# Substitutions at the interface of a nanobody and an Aeromicrobium DUF4232 protein

The target, a DUF4232 domain-containing protein from Aeromicrobium: MKTLPLVVAGALLLLTAGCSSHDASDPSVGSGRPSPTSTAPSSTTAPSTTGSSASATPTPTSSPSTSSAPTCTTADLRVTVRPDPNGAAAGSTFDDVLLRNTGGTTCLMTGWPGVSFVTGSQGRQVGAPAARQGTPAVVSLAPGASAEALLQVAEAGNFAPCTTTPVRGLRVYPPNQRDAVFVPLPTKACAQTSAQQLTVRPVVLRG

The starting nanobody: DVQLVESGGGLVQPGGSLRLSCAASESISIIRYLAWYRQGPGEQRELVAVIVSDGGAYYADSVKGRFTISRDNAKNMVYLLMSNLRPEDTAVYYCNRYFGSPWGQGTQVTVSS

Co-folded model of the target and the binder:
Amino acid sequence: MKTLPLVVAGALLLLTAGCSSHDASDPSVGSGRPSPTSTAPSSTTAPSTTGSSASATPTPTSSPSTSSAPTCTTADLRVTVRPDPNGAAAGSTFDDVLLRNTGGTTCLMTGWPGVSFVTGSQGRQVGAPAARQGTPAVVSLAPGASAEALLQVAEAGNFAPCTTTPVRGLRVYPPNQRDAVFVPLPTKACAQTSAQQLTVRPVVLRG
Amino acid sequence: DVQLVESGGGLVQPGGSLRLSCAASESISIIRYLAWYRQGPGEQRELVAVIVSDGGAYYADSVKGRFTISRDNAKNMVYLLMSNLRPEDTAVYYCNRYFGSPWGQGTQVTVSS
């Protein structure tokens, strides 16, 4: 019988307070309405010179390229999940949630997918939905391009209580969407919502 | 925790084929990822292949096109079919959950003339 000693390495991270001056650029909520009062002198002056304008042949100019792209919608996205090739930490595995633009136009995406374990494509949620971490940025998805979000999946054994429950896969809401995609991925999940098994980071452009 | 027991290793000539088996102590149908790893002499253990509970498979570049991972949920078995074996495939092969439970004893594969 060889008892290994439990080495509790307490890593005390002494964060030295580097005070960076925060530049608090608050977006100004400018609700200042100075009403300039008045002055309408009407003057009617009518000289028309006859200028015959030739017919407008509209010269095709380049279209304004400054139109905002629409938000990516579930109907225009293909959602898949795969193991992250760089992804394990003790007690967790990592998956990539991939969102491919299958539409014909560029769309914008920002934020986090909603991710939950579910008992089937029409099934119920089991356990807690994914907690959000990290700072989002806007992603522009050309047709055929993909975004990815890192999904951390903690081992059920890390939690007490954990009533392990079979699940058929994931329900994934693309960022800011109300329509979901079911991704088949049979596994087991903690039934208790106190067991935060899922953590998701914001979408980034897949390189 | 599920117990995984490797078998089917042996001595094989270069260009030969071998099928490894991994027997699970409980149902694998709800195990999200199952994998084969290998460790050559003096090397770190490396991922060889992953089989997903949805049936998807992923391979290390060094074995892609030569190895096939599969699962039989009814028999609680995972397989690694190795074809066109090379001397550098010589290793102890391990079946495990993807970054999971304790390692088994493994099964030795030796590719030599």
């Amino acid at each position: 019988m060889k008892t290994l000693p439990l080495v509790v390495a307490g890593a005390l991270l002494l964060l030295t307070a580097g005070c960076s001056s925060h530049d608090a650029s608050d977006p100004s909520v400018g609700s200042g309405r100075p009403s300039p009062t008045s002055t309408a002198p009407s003057s009617t002056t009518a000289p028309s010179t006859t200028g015959s304008s030739a017919s407008a042949t509209p010269t095709p100019t380049s279209s304004p390229s400054t139109s905002s792209a629409p938000t990516c919608t579930t109907a225009d996205l293909r959602v898949t999940v795969r193991p992250d090739p760089n992804g394990a930490a003790a007690g967790s595995t990592f998956d990539d949630v991939l969102l491919r633009n299958t539409g014909g136009t560029t769309c914008l995406m920002t934020g986090w997918p909603g991710v939950s374990f579910v008992t089937g494509s029409q099934g119920r949620q089991v356990g807690a939905p994914a907690a959000r971490q990290g700072t989002p940025a806007v992603v522009s998805l050309a047709p055929g391009a993909s975004a990815e979000a890192l999904l951390q999946v903690a081992e059920a054994g890390n939690f007490a209580p954990c009533t392990t429950t079979p699940v058929r896969g994931l329900r994934v809401y693309p960022p800011n969407q109300r329509d979901a995609v079911f991704v088949p991925l049979p596994t087991k999940a903690c039934a208790q919502t106190s067991a935060q098994q899922l953590t998701v980071r914001p979408v980034v452009l897949r390189g | 925790d599920v117990q995984l027991v490797e078998s089917g290793g042996g001595l094989v000539q270069p260009g030969g084929s071998l099928r490894l088996s991994c027997a699970a102590s409980e149902s694998i149908s709800i195990i999200r990822y199952l994998a084969w790893y290998r460790q050559g002499p003096g090397e770190q253990r490396e991922l060889v292949a992953v089989i997903v509970s949805d049936g998807g498979a992923y391979y290390a570049d060094s074995v892609k096109g030569r190895f096939t991972i599969s699962r039989d949920n009814a028999k609680n078995m995972v397989y690694l079919l190795m074809s066109n074996l090379r001397p550098e495939d010589t290793a102890v092969y391990y079946c495990n959950r993807y970054f999971g439970s304790p390692w088994g004893q493994g099964t030795q594969v030796t590719v030599s003339s």

The site comprised target strands and loops around Arg82 to Asp95 and Pro184 to Lys188, together with Val153, Glu155 and Pro166. Numbering is sequential along each chain, with no antibody scheme. All structures and outcomes were computed, and none was confirmed by experiment.

## CDR1 and its neighbouring loops

The first variant put asparagine in place of Tyr33 and isoleucine in place of Tyr98. Both tyrosines had rested against target Pro83, with Tyr33 hydrogen-bonding to target Asp95 and Tyr98 to the backbone of target Asp84. Introducing the pair sharply decreased predicted affinity. No reliable pose emerged, perhaps because both rings were lost together.

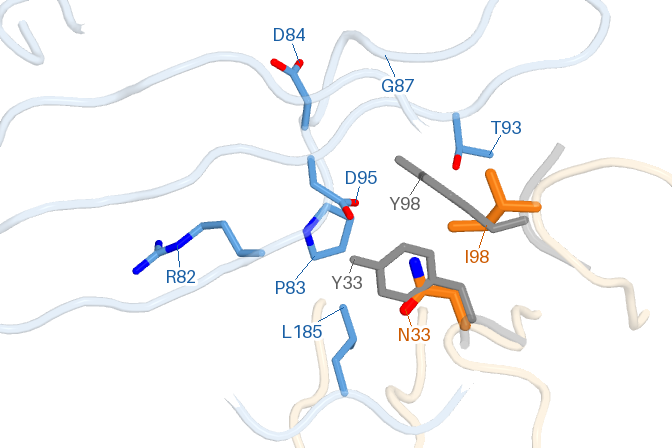
Asparagine at 33 and isoleucine at 98, overlaid on the earlier pose near Pro83, Asp84 and Asp95, with old side chains gray, new ones orange and target residues blue. Only one of the repeated predictions is pictured each time, with dashes for its possible hydrogen bonds; the text follows the consensus of the predictions, so the two can differ.

Next came leucine in place of Ile30, which had touched target Thr187 and Lys188. Modelled in the complex, this variant appeared to bind more strongly, and it became the best design so far. Leu30 met target Pro166, Pro186 and Thr187, while binder Asp54 gained contact with target Pro184. Branching farther from the backbone probably fitted the proline surface better.

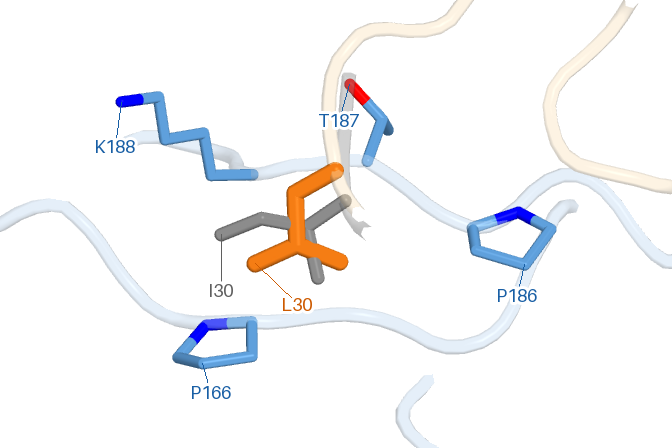
Leucine in place of Ile30, beside target Pro166, Pro186 and Thr187.

Phenylalanine in place of Leu30, on that proline patch, was paired with leucine in place of Tyr33, the partner of target Asp95. Here predicted binding fell steeply, and the pose was uncertain. Leucine's side chain cannot hydrogen-bond, and phenylalanine may have been too bulky.

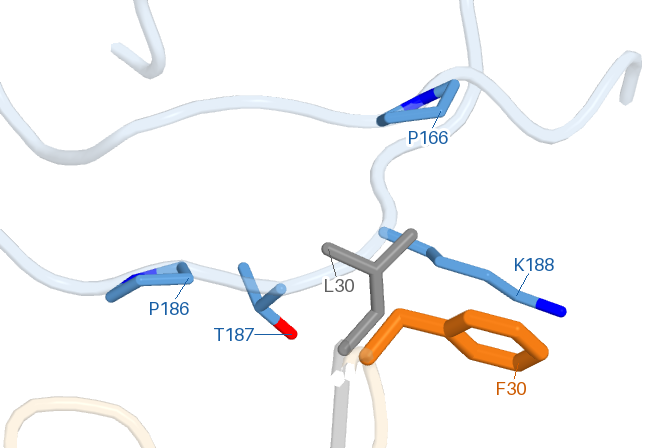
Phenylalanine in place of Leu30, near target Pro166 and Pro186.

Isoleucine in place of Leu30 came with arginine in place of Ser53, which had hydrogen-bonded to the backbone of target Pro186. The variant was predicted to be far weaker than the best design so far and had no dependable pose. Only the arginine distinguished it from the starting nanobody, suggesting that a long side chain fitted poorly there.

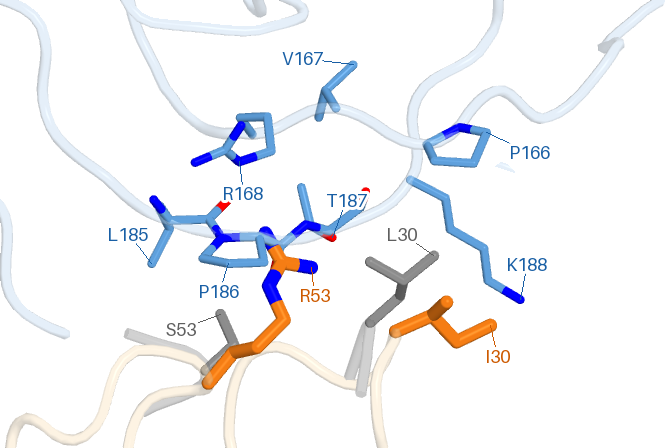
Isoleucine at 30 and arginine at 53, overlaid on the earlier pose near target Arg168 and Pro186.

Arginine in place of Leu30 was combined with proline in place of Arg32. Arg32 had formed a salt bridge with target Asp95, hydrogen-bonded to target Thr93 and lain against target Val153 and Leu185. According to the model, the pair likely diminished binding greatly. No clear pose remained; proline removed the charge at 32 and may also have distorted CDR1.

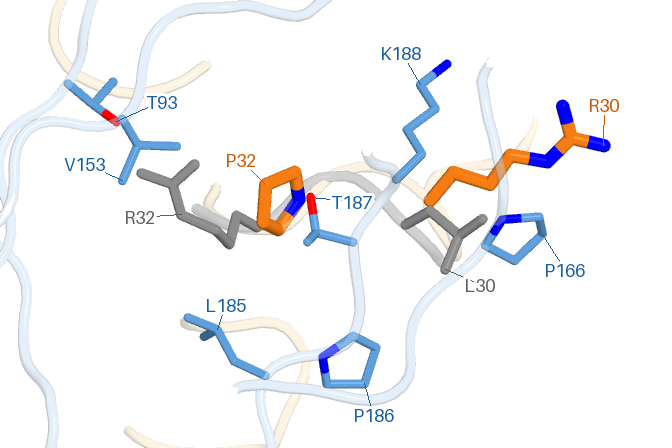
Arginine at 30 and proline at 32, overlaid on the earlier pose near target Thr93 and Pro186.

Tyrosine in place of Leu30 and isoleucine in place of Tyr33 again altered the contacts with the target's prolines and Asp95. When evaluated, they badly hurt predicted binding. The nanobody could not be placed reliably, possibly through crowding at 30, the lost hydroxyl at 33, or both.

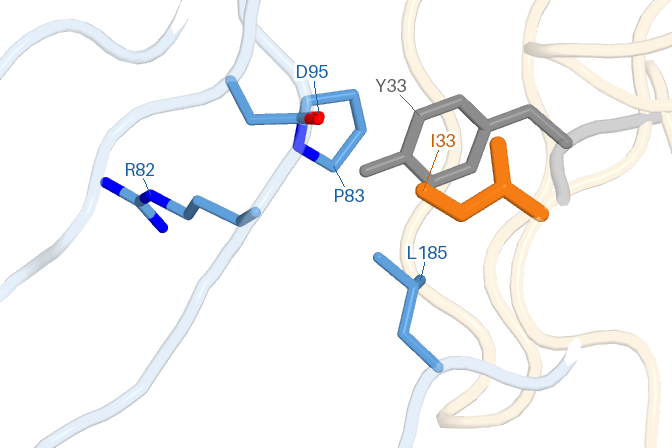
Isoleucine in place of Tyr33, near target Pro83 and Asp95.

Glycine in place of Leu30 was then tried alone, opposite target Pro166, Pro186 and Thr187. Introducing it greatly decreased computed affinity and left the pose unresolved. Glycine offers no side chain to cover the prolines, and it may have loosened the loop.

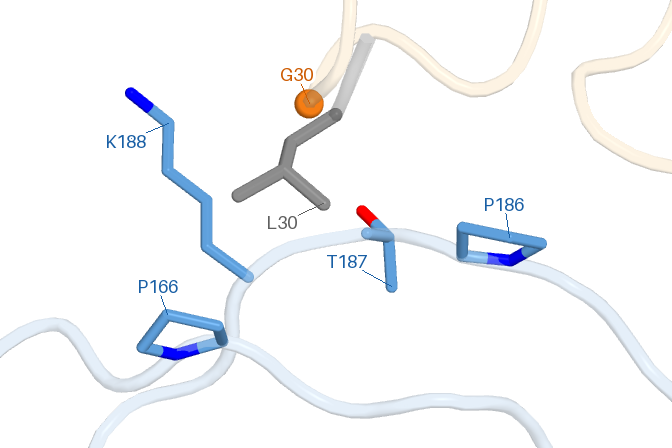
Glycine at 30, overlaid on the earlier pose near target Pro166 and Pro186.

Another single substitution put histidine in place of Arg32, the salt-bridge partner of target Asp95. In the model, this variant seemed a much weaker binder, without a trustworthy pose. Being shorter and mostly neutral, histidine probably could not maintain the charge pair.

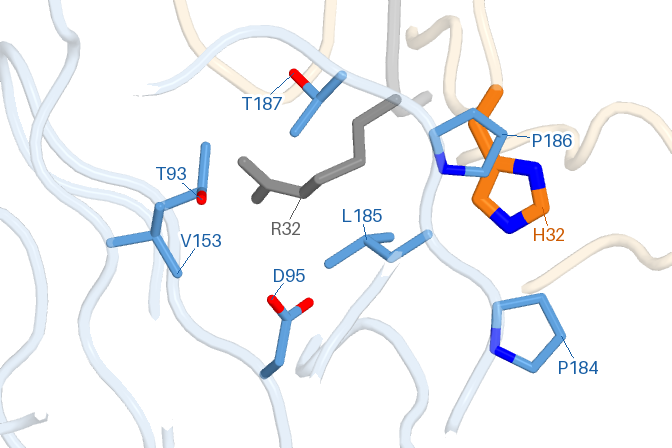
Histidine in place of Arg32, near target Thr93, Asp95 and Leu185.

## CDR3 and the charged contacts

Isoleucine in place of Leu30, at the proline patch, accompanied leucine in place of Phe99, which had leaned on target Thr93. Here modelled binding dropped heavily, with no convincing pose. Only Leu99 differed from the start, so leucine apparently replaced the ring poorly in this setting.

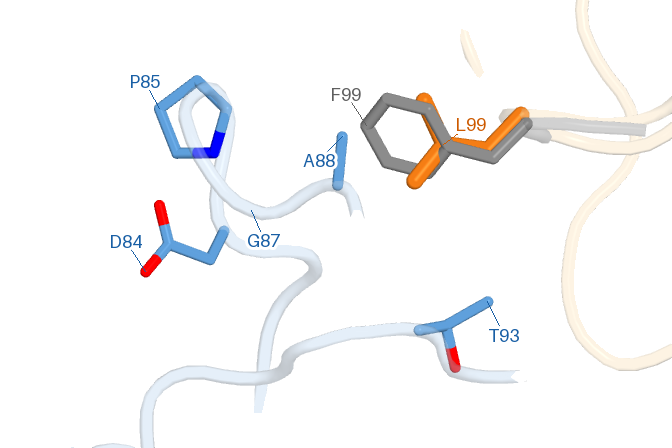
Leucine at 99, overlaid on the earlier pose near target Ala88 and Thr93.

Glutamine in place of Arg32 and tyrosine in place of Phe99 changed two residues that had touched target Thr93. This variant was predicted to bind more weakly than the best design so far. It adopted a different pose, with Gln32 only grazing target Pro184 to Pro186, and Tyr99 hydrogen-bonding to target Asp95 and touching target Leu185 and Thr187. That bond may not have made up for the lost salt bridge.

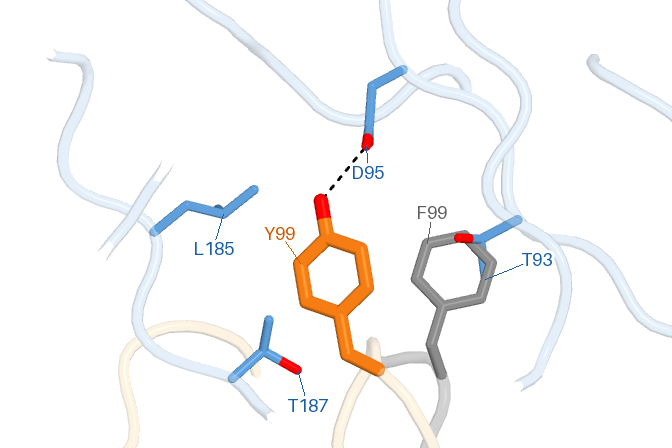
Tyrosine in place of Phe99 near target Asp95 and Leu185, with the earlier binder overlaid on the new pose.

Lysine in place of Arg32, opposite target Asp95, came with leucine in place of Asp54, which had touched target Pro184. From what the model said, the pair likely enhanced binding, and both were carried forward. Lys32 kept the salt bridge and touched target Leu185 and Thr187, while Leu54 covered target Pro184 and Pro186. A nonpolar side chain plausibly suited those rings better than a carboxylate, though neither substitution was tested alone.

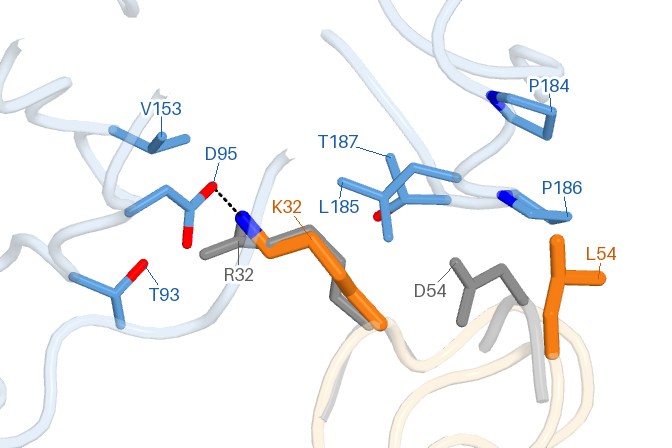
Lysine at 32 and leucine at 54, near target Asp95, Pro184 and Pro186.

Leucine in place of Tyr33 and asparagine in place of Arg97 replaced the partners of target Asp95 and Glu155, respectively. On evaluation, they severely hurt computed binding. No pose could be trusted, perhaps because a hydrogen bond and a salt bridge were given up at once.

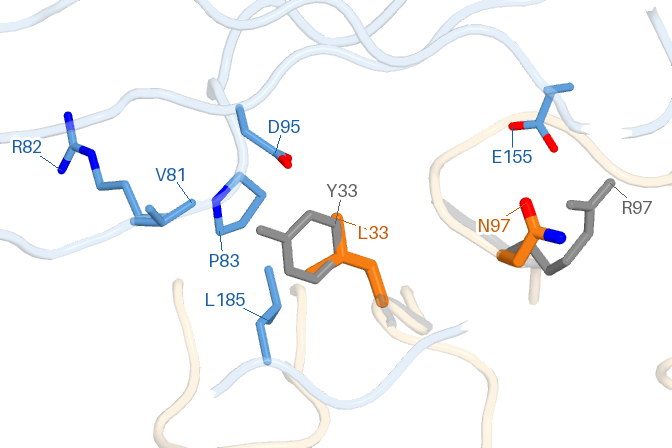
Leucine at 33 and asparagine at 97, overlaid on the earlier pose near target Asp95 and Glu155.

Histidine in place of Tyr98 was paired with isoleucine in place of Phe99. Tyr98 had contacted the target's Pro83 and Asp84 backbone, while Phe99 by then lay against target Gly87 and Ala88. Introducing the pair greatly increased predicted affinity, making this the best design so far. His98 kept the backbone hydrogen bond, and Ile99 touched target Glu155. Smaller side chains may have let CDR3 settle better, but the contacts did not explain so large a gain.

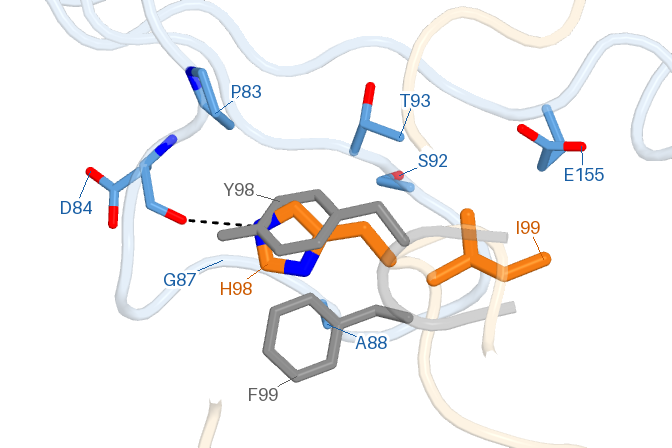
Histidine at 98 and isoleucine at 99, near target Asp84, Ala88 and Glu155.

## CDR1 and CDR2 along the target's prolines

Glycine in place of Leu30 was next combined with arginine in place of Lys32. Leu30 had by now added contact with target Lys188 and a hydrogen bond from its own backbone to target Thr187, while Lys32 bonded to target Thr93 and Asp95. The modelled variant looked far weaker and had no reliable pose. Glycine alone had done similar damage earlier, so it may have sufficed here.

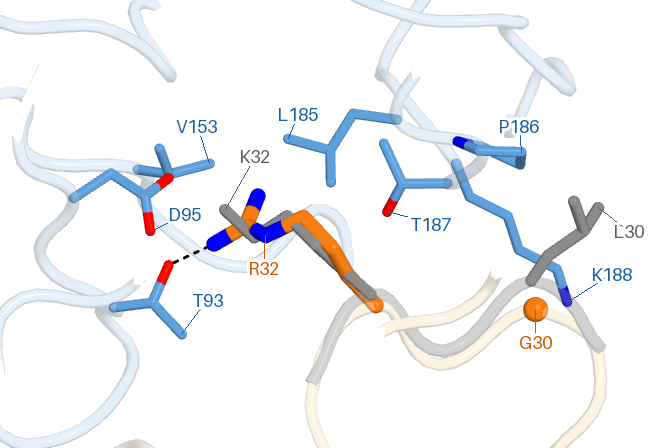
Glycine at 30 and arginine at 32, near target Asp95, Pro186 and Thr187.

In CDR2, glutamate went in place of Leu54, which had covered target Pro184 and Pro186, and phenylalanine in place of Tyr58, which had lain against target Arg82 and Pro83. Here predicted binding was much lower. The pose changed, and neither new residue held a consistent target contact. Charge beside the prolines was a plausible cause, although the missing hydroxyl could also have mattered.

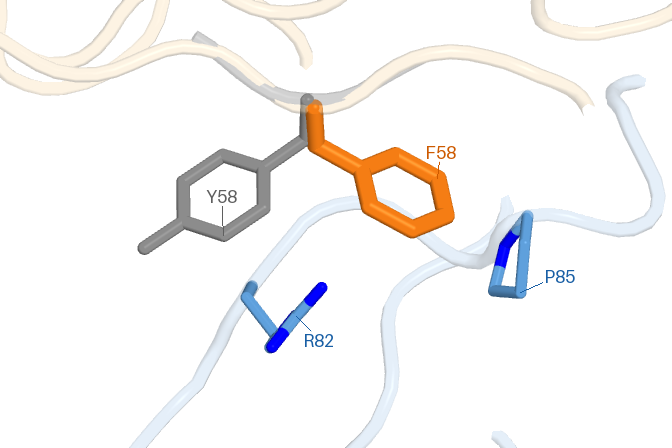
Phenylalanine in place of Tyr58 near target Arg82 and Pro85, with the earlier binder overlaid on the new pose.

Asparagine in place of Leu30, on the proline patch, came with lysine in place of Tyr33, which had touched target Pro83, Thr93 and Asp95. This variant was computed to be far weaker than the best design so far, and its placement was uncertain. Lysine could in principle pair with the aspartate, but both substitutions probably sacrificed nonpolar packing.

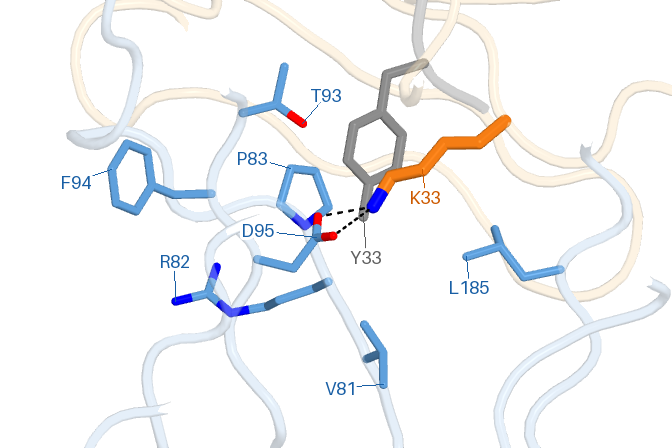
Lysine in place of Tyr33, near target Pro83, Thr93 and Asp95.

Arginine in place of Lys32 and aspartate in place of Leu54 restored the starting residues opposite target Asp95 and Pro184. By the model's account, this likely diminished binding greatly. Arg32 still bonded to target Thr93 and Asp95, and binder Ile99 gained contact with target Thr93 and a backbone-to-backbone hydrogen bond with target Gly91. Asp54, however, only brushed target Pro184 and Pro186. That pointed to lost packing at 54, without ruling out a cost from arginine.

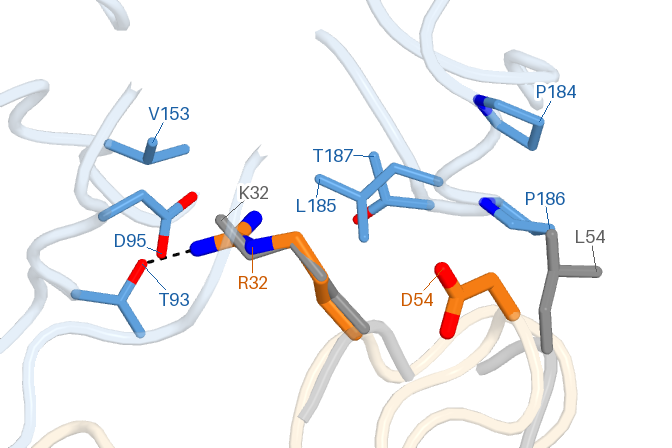
Arginine at 32 and aspartate at 54, near target Asp95, Pro184 and Pro186.

## The whole interface

The best design overall: DVQLVESGGGLVQPGGSLRLSCAASESISLIKYLAWYRQGPGEQRELVAVIVSLGGAYYADSVKGRFTISRDNAKNMVYLLMSNLRPEDTAVYYCNRHIGSPWGQGTQVTVSS

It carried Leu30, Lys32, Leu54, His98 and Ile99, and was predicted to bind far better than the start. In its confidently modelled interface, binder Val50 also touched target Pro83, and framework Leu47 touched target Pro85.

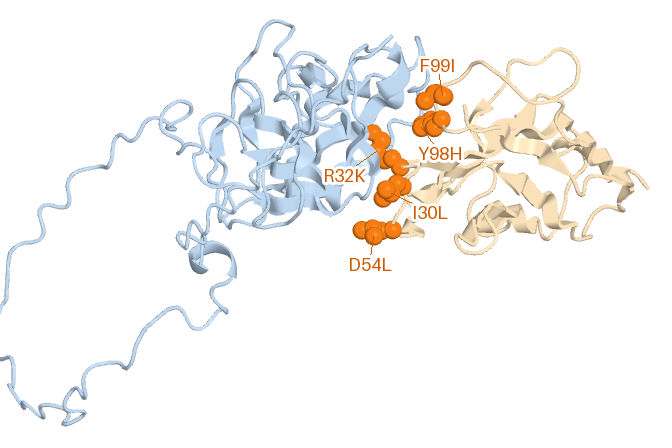
The final complex, with the target pale blue, the binder pale orange and side chains that differ from the start as orange spheres.

The predictions favored medium-sized nonpolar side chains over the target's prolines: leucine at binder position 30 against Pro166 and Pro186, and at 54 against Pro184 and Pro186. Beside them, they favored a small hydrogen-bond donor, binder Ser53. The target's acidic residues were best served by positive or hydrogen-bonding partners, with binder Lys32 and Tyr33 at Asp95 and binder Arg97 at Glu155. Binder Tyr58 covered target Arg82 and Pro83, and in CDR3, His98 and Ile99 were favored as a pair.

The predictions argued most directly against glycine at 30, histidine at 32 and arginine at 53. Every variant that lost the positive charge at 32 or put an aromatic or polar residue at 30 also fared worse. So did those replacing Tyr33, Tyr58 or Arg97, or putting an acid back at 54, though these changes always came with a second substitution.